The starting design is a nanobody, a single antibody domain of 118 residues, modelled against a DUF5666 domain-containing protein from Streptomyces sp. t39.

Target sequence: MAVVHLGHHQAPAVGTTIDRVHAGATVSATVTLRSIRPTHSGRAAGVVTALAGGKSTIVTFSADAYRRHARILTPGTRLIVRGQVTDIDRQRVLDVRAAVEVTV

Starting nanobody: EVQLQESGGGLVQAGGSLRLSCAASGSISSAYAMGWYRQAPGKQREVVAVILRDGDILYVDSVKGRFTISRDNAKNTVYLQMNSLKPEDTAVYYCNVLYDVITGYQEWGKGTLVTVSS

In silico complex, binder last:
Amino acid sequence: MAVVHLGHHQAPAVGTTIDRVHAGATVSATVTLRSIRPTHSGRAAGVVTALAGGKSTIVTFSADAYRRHARILTPGTRLIVRGQVTDIDRQRVLDVRAAVEVTV
Amino acid sequence: EVQLQESGGGLVQAGGSLRLSCAASGSISSAYAMGWYRQAPGKQREVVAVILRDGDILYVDSVKGRFTISRDNAKNTVYLQMNSLKPEDTAVYYCNVLYDVITGYQEWGKGTLVTVSS
Repeated sequence: MAVVHLGHHQAPAVGTTIDRVHAGATVSATVTLRSIRPTHSGRAAGVVTALAGGKSTIVTFSADAYRRHARILTPGTRLIVRGQVTDIDRQRVLDVRAAVEVTV
Repeated sequence: EVQLQESGGGLVQAGGSLRLSCAASGSISSAYAMGWYRQAPGKQREVVAVILRDGDILYVDSVKGRFTISRDNAKNTVYLQMNSLKPEDTAVYYCNVLYDVITGYQEWGKGTLVTVSS
């Protein structure tokens, strides 16, 4: 089960860019999926790391986004993700709307 | 079912341009995603550019600012404009259309070779 951790004004970033992006902004990044688990109501949460830098960030998926992408959301998979930066309980996360595999 | 045919590949000097086309034998308007992948000798096939049904576009970092993907739904065709080509862009380029993300139903073209000489 993925747990969204409550950090004190610190959000993991996909590289260094997510913590410098205003909440509400849409971004794309190349990442490696490190973990993924269902949370509630069909939603999911996970952890990704940027290929450069190795920094991690929390990603979230709506139920619809998780259902659409579940086939490719396997830990270890390299993805390009696109989503909206949001704050959940004062932690900056990336709410993923779309993902594609880098290698097929 | 649906067949994809790439065209536009060839030999080009570094700094040059090529335009790839991928004609589909059926509709692409309902596809979840369509795009271009490439495979260099001895390497895995990797994403280059993808356009989503809602119009969002994803590029691999190495081609951003140099390559542009587009589509023409009326002609069932997807394009890749490749500018400022580099020798590392040398690969077989494949067109892909992903129709159903849940089942994974998708179609691949046979590929078109792009060779960039220094």

Residues are numbered sequentially along each chain, without an antibody numbering scheme. Every structure here is computed, and any effect on binding is a prediction that has not been measured.

The nanobody sits side-on, using its framework as well as its CDR loops. Framework residues Y37, Q44, R45, V47 and W108 hold the target's C-terminal tail, V102 to V104, with R45 and V47 making backbone hydrogen bonds to it. Nearby, binder E46 forms a salt bridge with target R78. CDR2 lies against the target's strands, offering hydrophobic V50 and L58 and acidic D54 and D56. Y32 of CDR1 and V101 and I102 of CDR3 meet a helical stretch of the target, R67 to R71.

This design is the first reference. Each mutant is built from the current reference and compared with it.

## Mutant 1: positions 56, 98 and 103

With D56->V, L98->F and T103->E together, the nanobody underperforms the reference in silico by a wide margin. In the reference, binder D56 lies against target R82 and forms salt bridges with R82 and R97. Binder L98 has no consistent target contact, and binder T103 only grazes target R71.

The mutant has no reliable predicted pose, so its new contacts cannot be read. Valine cannot pair with arginine as aspartate does, which makes position 56 a suspect, but the three changes cannot be separated here. None is kept.

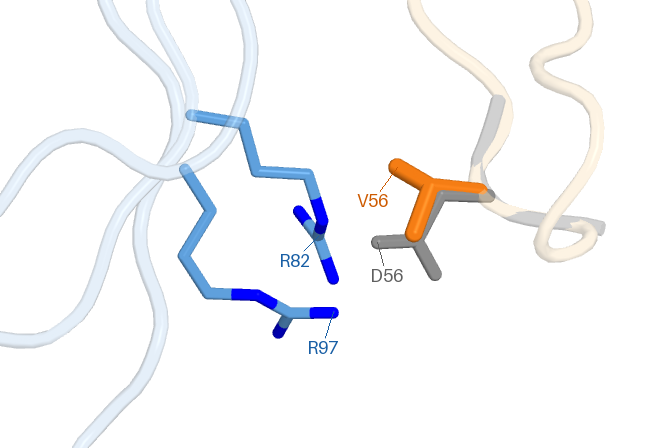
D56->V laid onto the reference pose beside target R82 and R97, with the old side chain in gray, the new one in orange and target residues in blue. In every panel, a dashed line is a polar contact in that particular model; the text goes by what most predictions agree on, which may be fewer bonds.

## Mutant 2: position 56

D56->Q on its own also underperforms heavily in silico, and the model cannot place it with confidence. Glutamine can still make hydrogen bonds, but it is longer than aspartate and carries no charge. Since neither neutral replacement fares well, a reasonable inference is that target R82 and R97 favor a compact acidic partner. D56 stays.

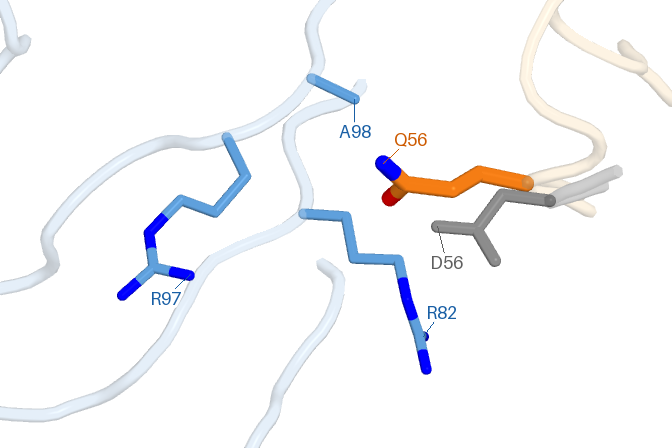
D56->Q shown with target R82, R97 and A98.

## Mutant 3: position 32

The change Y32->F gives a mutant that falls far below the reference in silico. Binder Y32 hydrogen-bonds to target H69, and phenylalanine keeps the ring while dropping the hydroxyl. No dependable pose emerges. The side chain's lost polarity or reach may be responsible, although this comparison does not establish that the bond to H69 is itself required. The tyrosine is retained.

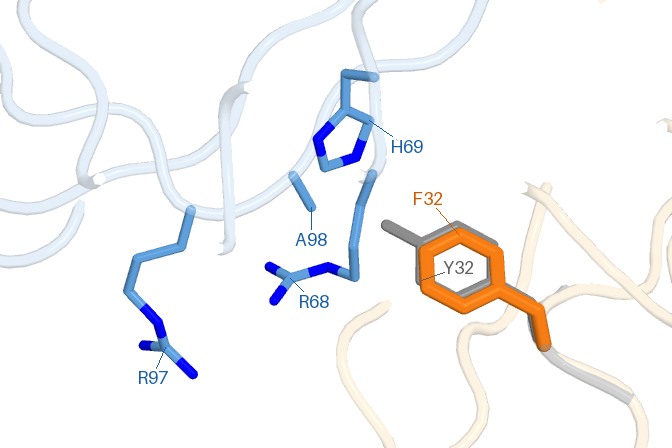
Y32->F superimposed on the reference pose, near target R68, H69, R97 and A98.

## Mutant 4: position 104

G104->Y performs about on a par with the reference in silico. This CDR3 glycine only brushes target R71, whereas the tyrosine packs against it. Aromatic rings often sit well against arginine, yet an added contact need not bring a net gain. Its benefit might be offset by the loss of glycine's backbone freedom. The change is not adopted.

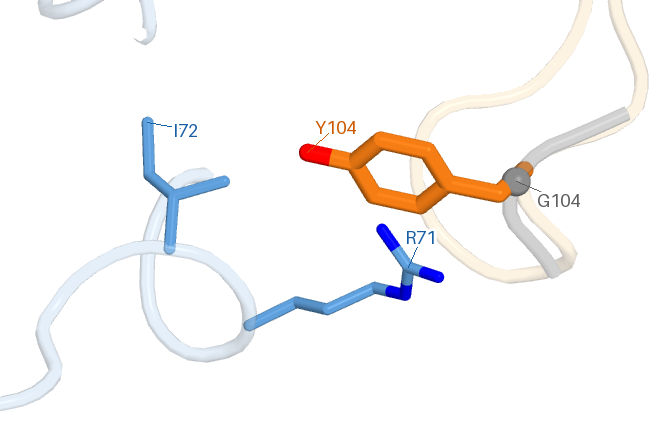
G104->Y beside target R71 and I72, with the old binder laid onto the new pose.

## Mutant 5: position 58

A large computed drop follows L58->Y, which underperforms the reference. Binder L58 rests on target I80, R82 and V100, a strand surface that offers hydrophobic side chains and the aliphatic stem of an arginine. The tyrosine mutant does not settle into a trustworthy pose. Its long, rigid, polar-tipped side chain probably fits this patch less well than leucine, which stays.

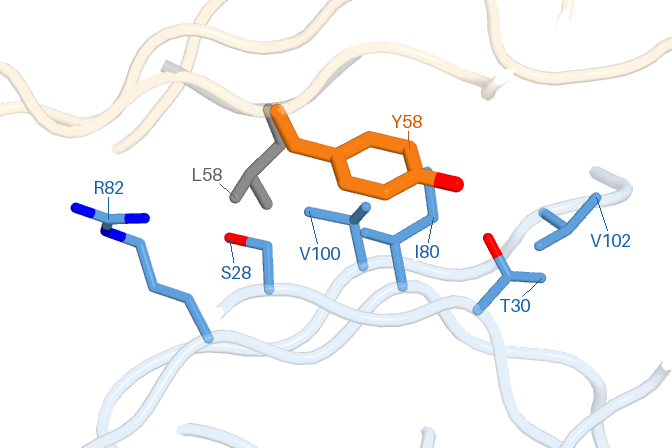
L58->Y placed on the reference pose among target S28, T30, I80, R82, V100 and V102.

## Mutant 6: position 58

L58->D likewise underperforms by a long way in silico. An acid near target R82 might look attractive, but the leucine it replaces also covers target I80 and V100. With no credible pose to inspect, we can only infer that giving up hydrophobic packing and partly burying a charge costs more than any pairing returns. The reference is unchanged.

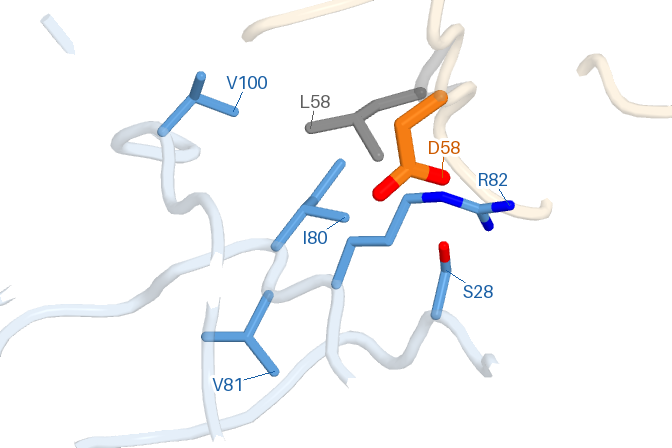
L58->D overlaid on the reference pose, with target S28, I80, V81, R82 and V100.

## Mutant 7: position 103

In silico, T103->Y underperforms the reference severely. Binder T103 makes only glancing contact with target R71, and the mutant's placement is uncertain, so the contacts do not explain the result. The small, branched threonine may help shape CDR3, and it is kept. The result also warns against blaming mutant 1 entirely on position 56, since that mutant replaces T103 too.

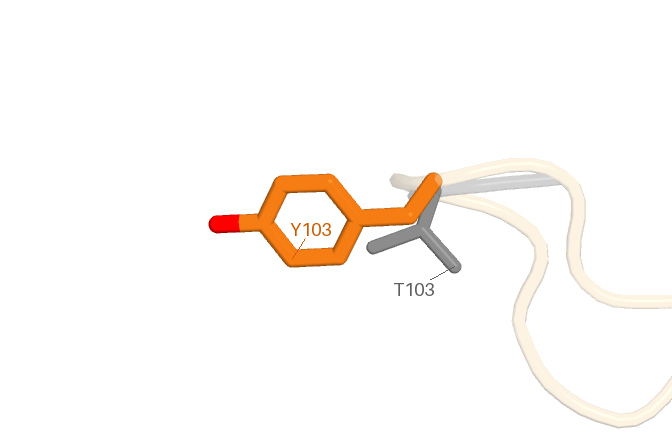
T103->Y laid onto the reference pose, with no target residue close enough to be drawn.

## Mutant 8: position 58

L58->V underperforms in silico, clearly but less drastically than the tyrosine and aspartate mutants. Valine still packs against target I80 but loses the leucine's packing with target R82 and V100. It has suitable chemistry and is one carbon shorter, which suggests that this position needs reach as well as hydrophobicity. L58 remains.

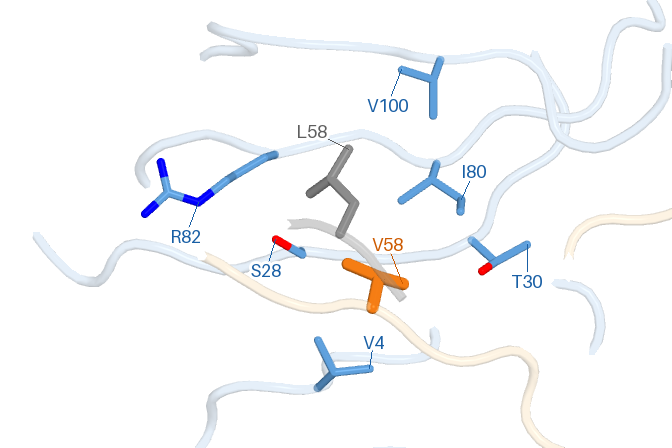
L58->V with the surrounding target residues, including I80, R82 and V100.

## Mutant 9: position 34

The mutant carrying M34->K outperforms the reference in silico. Neither methionine nor lysine at this CDR1 position makes a persistent target contact, and the differences appear elsewhere. Binder Y32 now packs against target H69 and hydrogen-bonds to the backbone of target A99, while binder I102 gains packing with target R68.

The effect is probably indirect, through a shift in how the loops sit. Position 34 usually points into a nanobody's core, so the predicted gain says little about how well the fold would tolerate a lysine. This mutant becomes the reference.

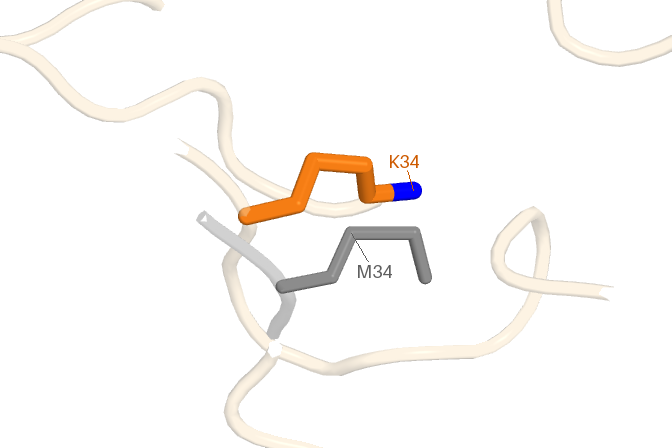
M34->K, with no target residue near enough to appear.

## Mutant 10: position 57

I57->T leaves performance essentially level in silico. The binder's isoleucine lightly touches target S28 and R82, and the threonine lightly touches only R82. Although it lies between D56 and L58, this side chain seems to contribute little, as a residue facing away from the interface would. The reference keeps I57.

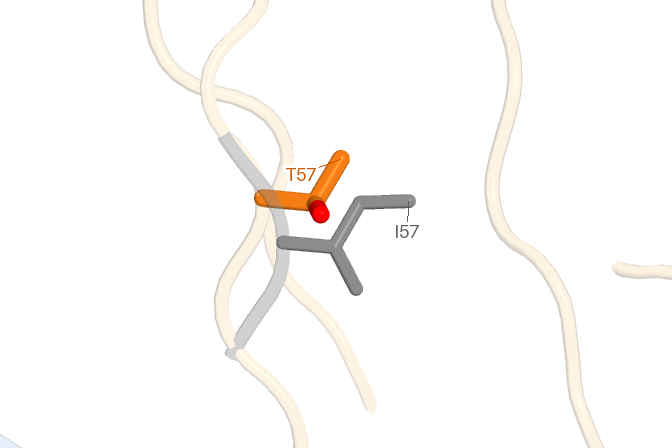
I57->T, with no target residue within drawing range.

## Mutant 11: position 58

With L58->A, the design underperforms the reference sharply in silico and has no well-defined pose. A lone methyl group is unlikely to span target I80, R82 and V100 as leucine does. The series now suggests a narrow preference: valine is somewhat short, alanine much too short, tyrosine too bulky and aspartate too polar. Leucine stays.

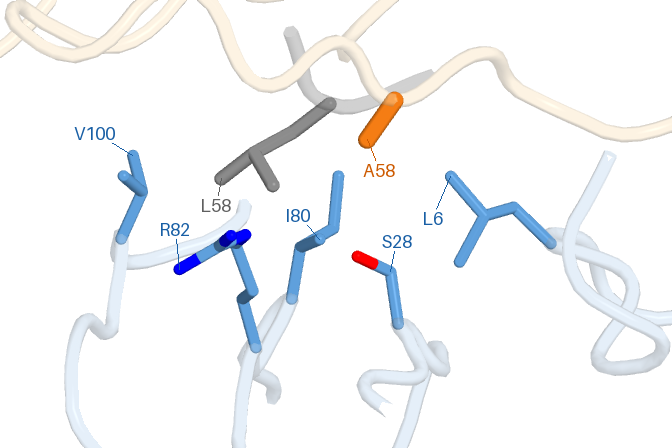
L58->A shown with target L6, S28, I80, R82 and V100.

## Mutant 12: position 32

Y32->V is predicted to underperform by a large margin. In the current reference, binder Y32 packs against target R68 and H69 and hydrogen-bonds to both H69 and the A99 backbone. Valine has neither the ring nor a polar group, and the mutant cannot be positioned reliably. Together with the phenylalanine result, this points toward a large side chain with some polar character. The change is discarded.

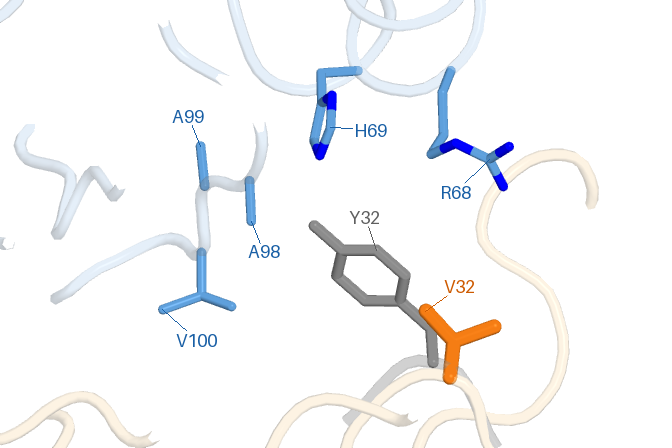
Y32->V superimposed on the reference pose, near target R68, H69, A98, A99 and V100.

## Mutant 13: position 101

V101->P outperforms the reference in silico by a wide margin. Proline does what the binder's valine did, packing against target R68 and making a backbone hydrogen bond to target R71. Elsewhere, binder R45 gains packing with target V104, binder I102 shifts from target R68 to R67, and binder Y32 loses its bond to the target A99 backbone.

These exchanges do not obviously account for so large a gain. Proline restricts backbone rotation, so it may hold CDR3 in a shape that suits the helix. This mutant is the new reference, carrying K34 and P101.

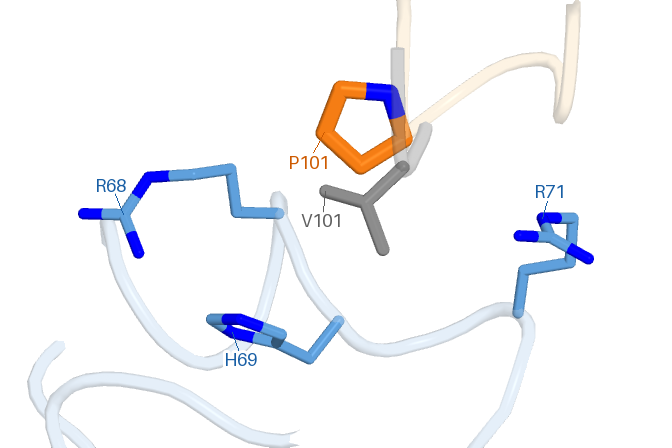
V101->P beside target R68, H69 and R71.

## Mutant 14: position 50

The change V50->P underperforms in silico. Both binder residues pack against target V100, so the contacts offer no explanation. Position 50 normally lies in a strand leading into the CDR2 turn, where proline's missing backbone NH and restricted geometry could disturb the sheet. What proline does depends on the backbone around it, and here valine is kept.

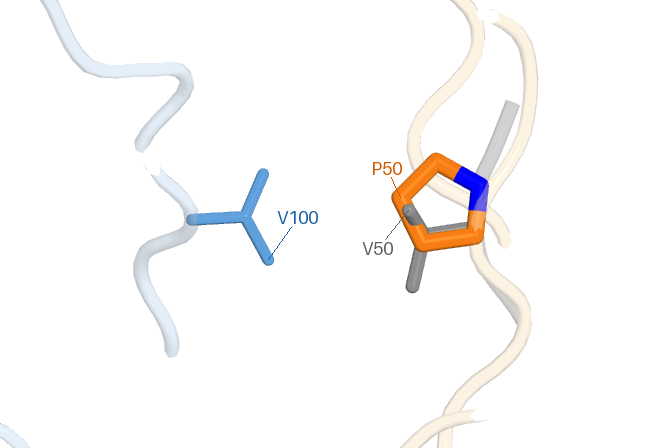
V50->P next to target V100.

## Mutant 15: position 102

I102->T roughly matches the reference in silico. The binder's isoleucine packs against target R67, while threonine only skims target R67, R68 and R71. Binder V50 also loses its packing with target V100. The tolerance suggests that firm hydrophobic contact with R67 is dispensable, but the change brings no advantage and is not carried forward.

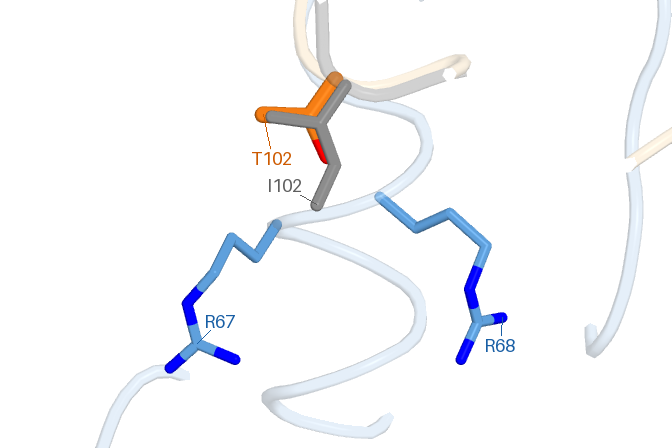
I102->T alongside target R67 and R68.

## Mutant 16: positions 32, 57 and 98

Combining Y32->W, I57->T and L98->N produces a mutant that outperforms the reference in silico. Binder W32 keeps the packing against target R68 but lacks the tyrosine's hydrogen bond to H69. Binder T57 grazes target R82 as isoleucine did, and binder N98 gives up the leucine's faint contact with target R71. Binder L52 gains packing with target A98, while binder L58 loses it with target V100 and binder P101 loses its backbone bond to R71.

No single change can take the credit, although I57->T alone made little difference in an earlier reference. Tryptophan's broad ring suits an arginine, and like tyrosine it has a polar group. Evidently the H69 hydrogen bond is not essential in this setting. All three changes are kept.

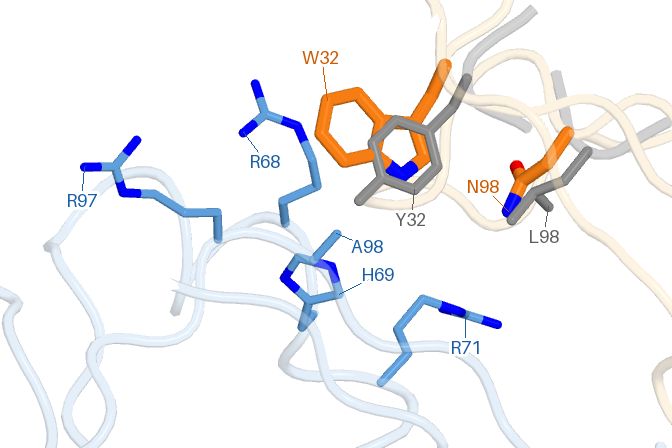
Y32->W and L98->N with target R68, H69, R71, R97 and A98.

## The final design

Mutant 16 is the best design overall and far outperforms the start in silico, with a confidently predicted interface. It carries Y32->W, M34->K, I57->T, L98->N and V101->P.

Final nanobody: EVQLQESGGGLVQAGGSLRLSCAASGSISSAWAKGWYRQAPGKQREVVAVILRDGDTLYVDSVKGRFTISRDNAKNTVYLQMNSLKPEDTAVYYCNVNYDPITGYQEWGKGTLVTVSS

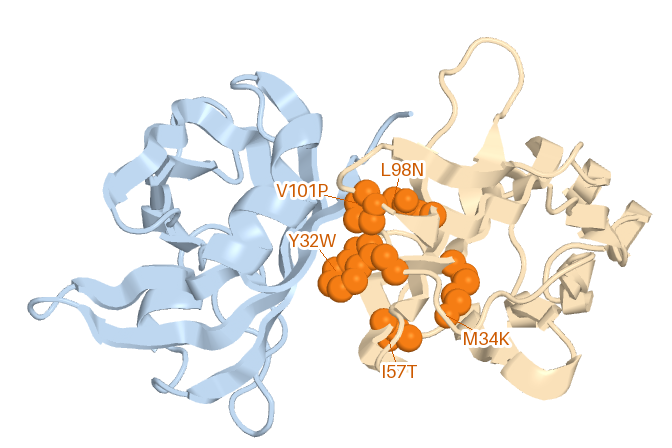
The final complex, with the target in pale blue, the binder in pale orange and the side chains that differ from the start as orange spheres.

## What this target wants from a binder

The predicted interface rests on three regions. The target's tail is held by binder Y37, Q44, R45, V47 and W108, through packing and backbone hydrogen bonds. These contacts persist in the final design, although no mutant tests them.

On the target's strands, the predictions favor aspartate at binder position 56, paired with target R82, and leucine at 58, against target I80 and R82. Binder V50 and L52 add hydrophobic contact with target V100 and A98. At the helix, they favor a large aromatic with a polar group at binder position 32 and proline at 101, both against target R68. Binder R53 lies close to that same arginine, an untested pairing of like charges. Lysine at binder position 34 is favored, apparently indirectly, while 57, 102 and 104 tolerate the substitutions tried.

The predictions argue against neutralizing binder position 56, making 58 smaller, aromatic or acidic, and placing phenylalanine or valine at 32, proline at 50 or tyrosine at 103.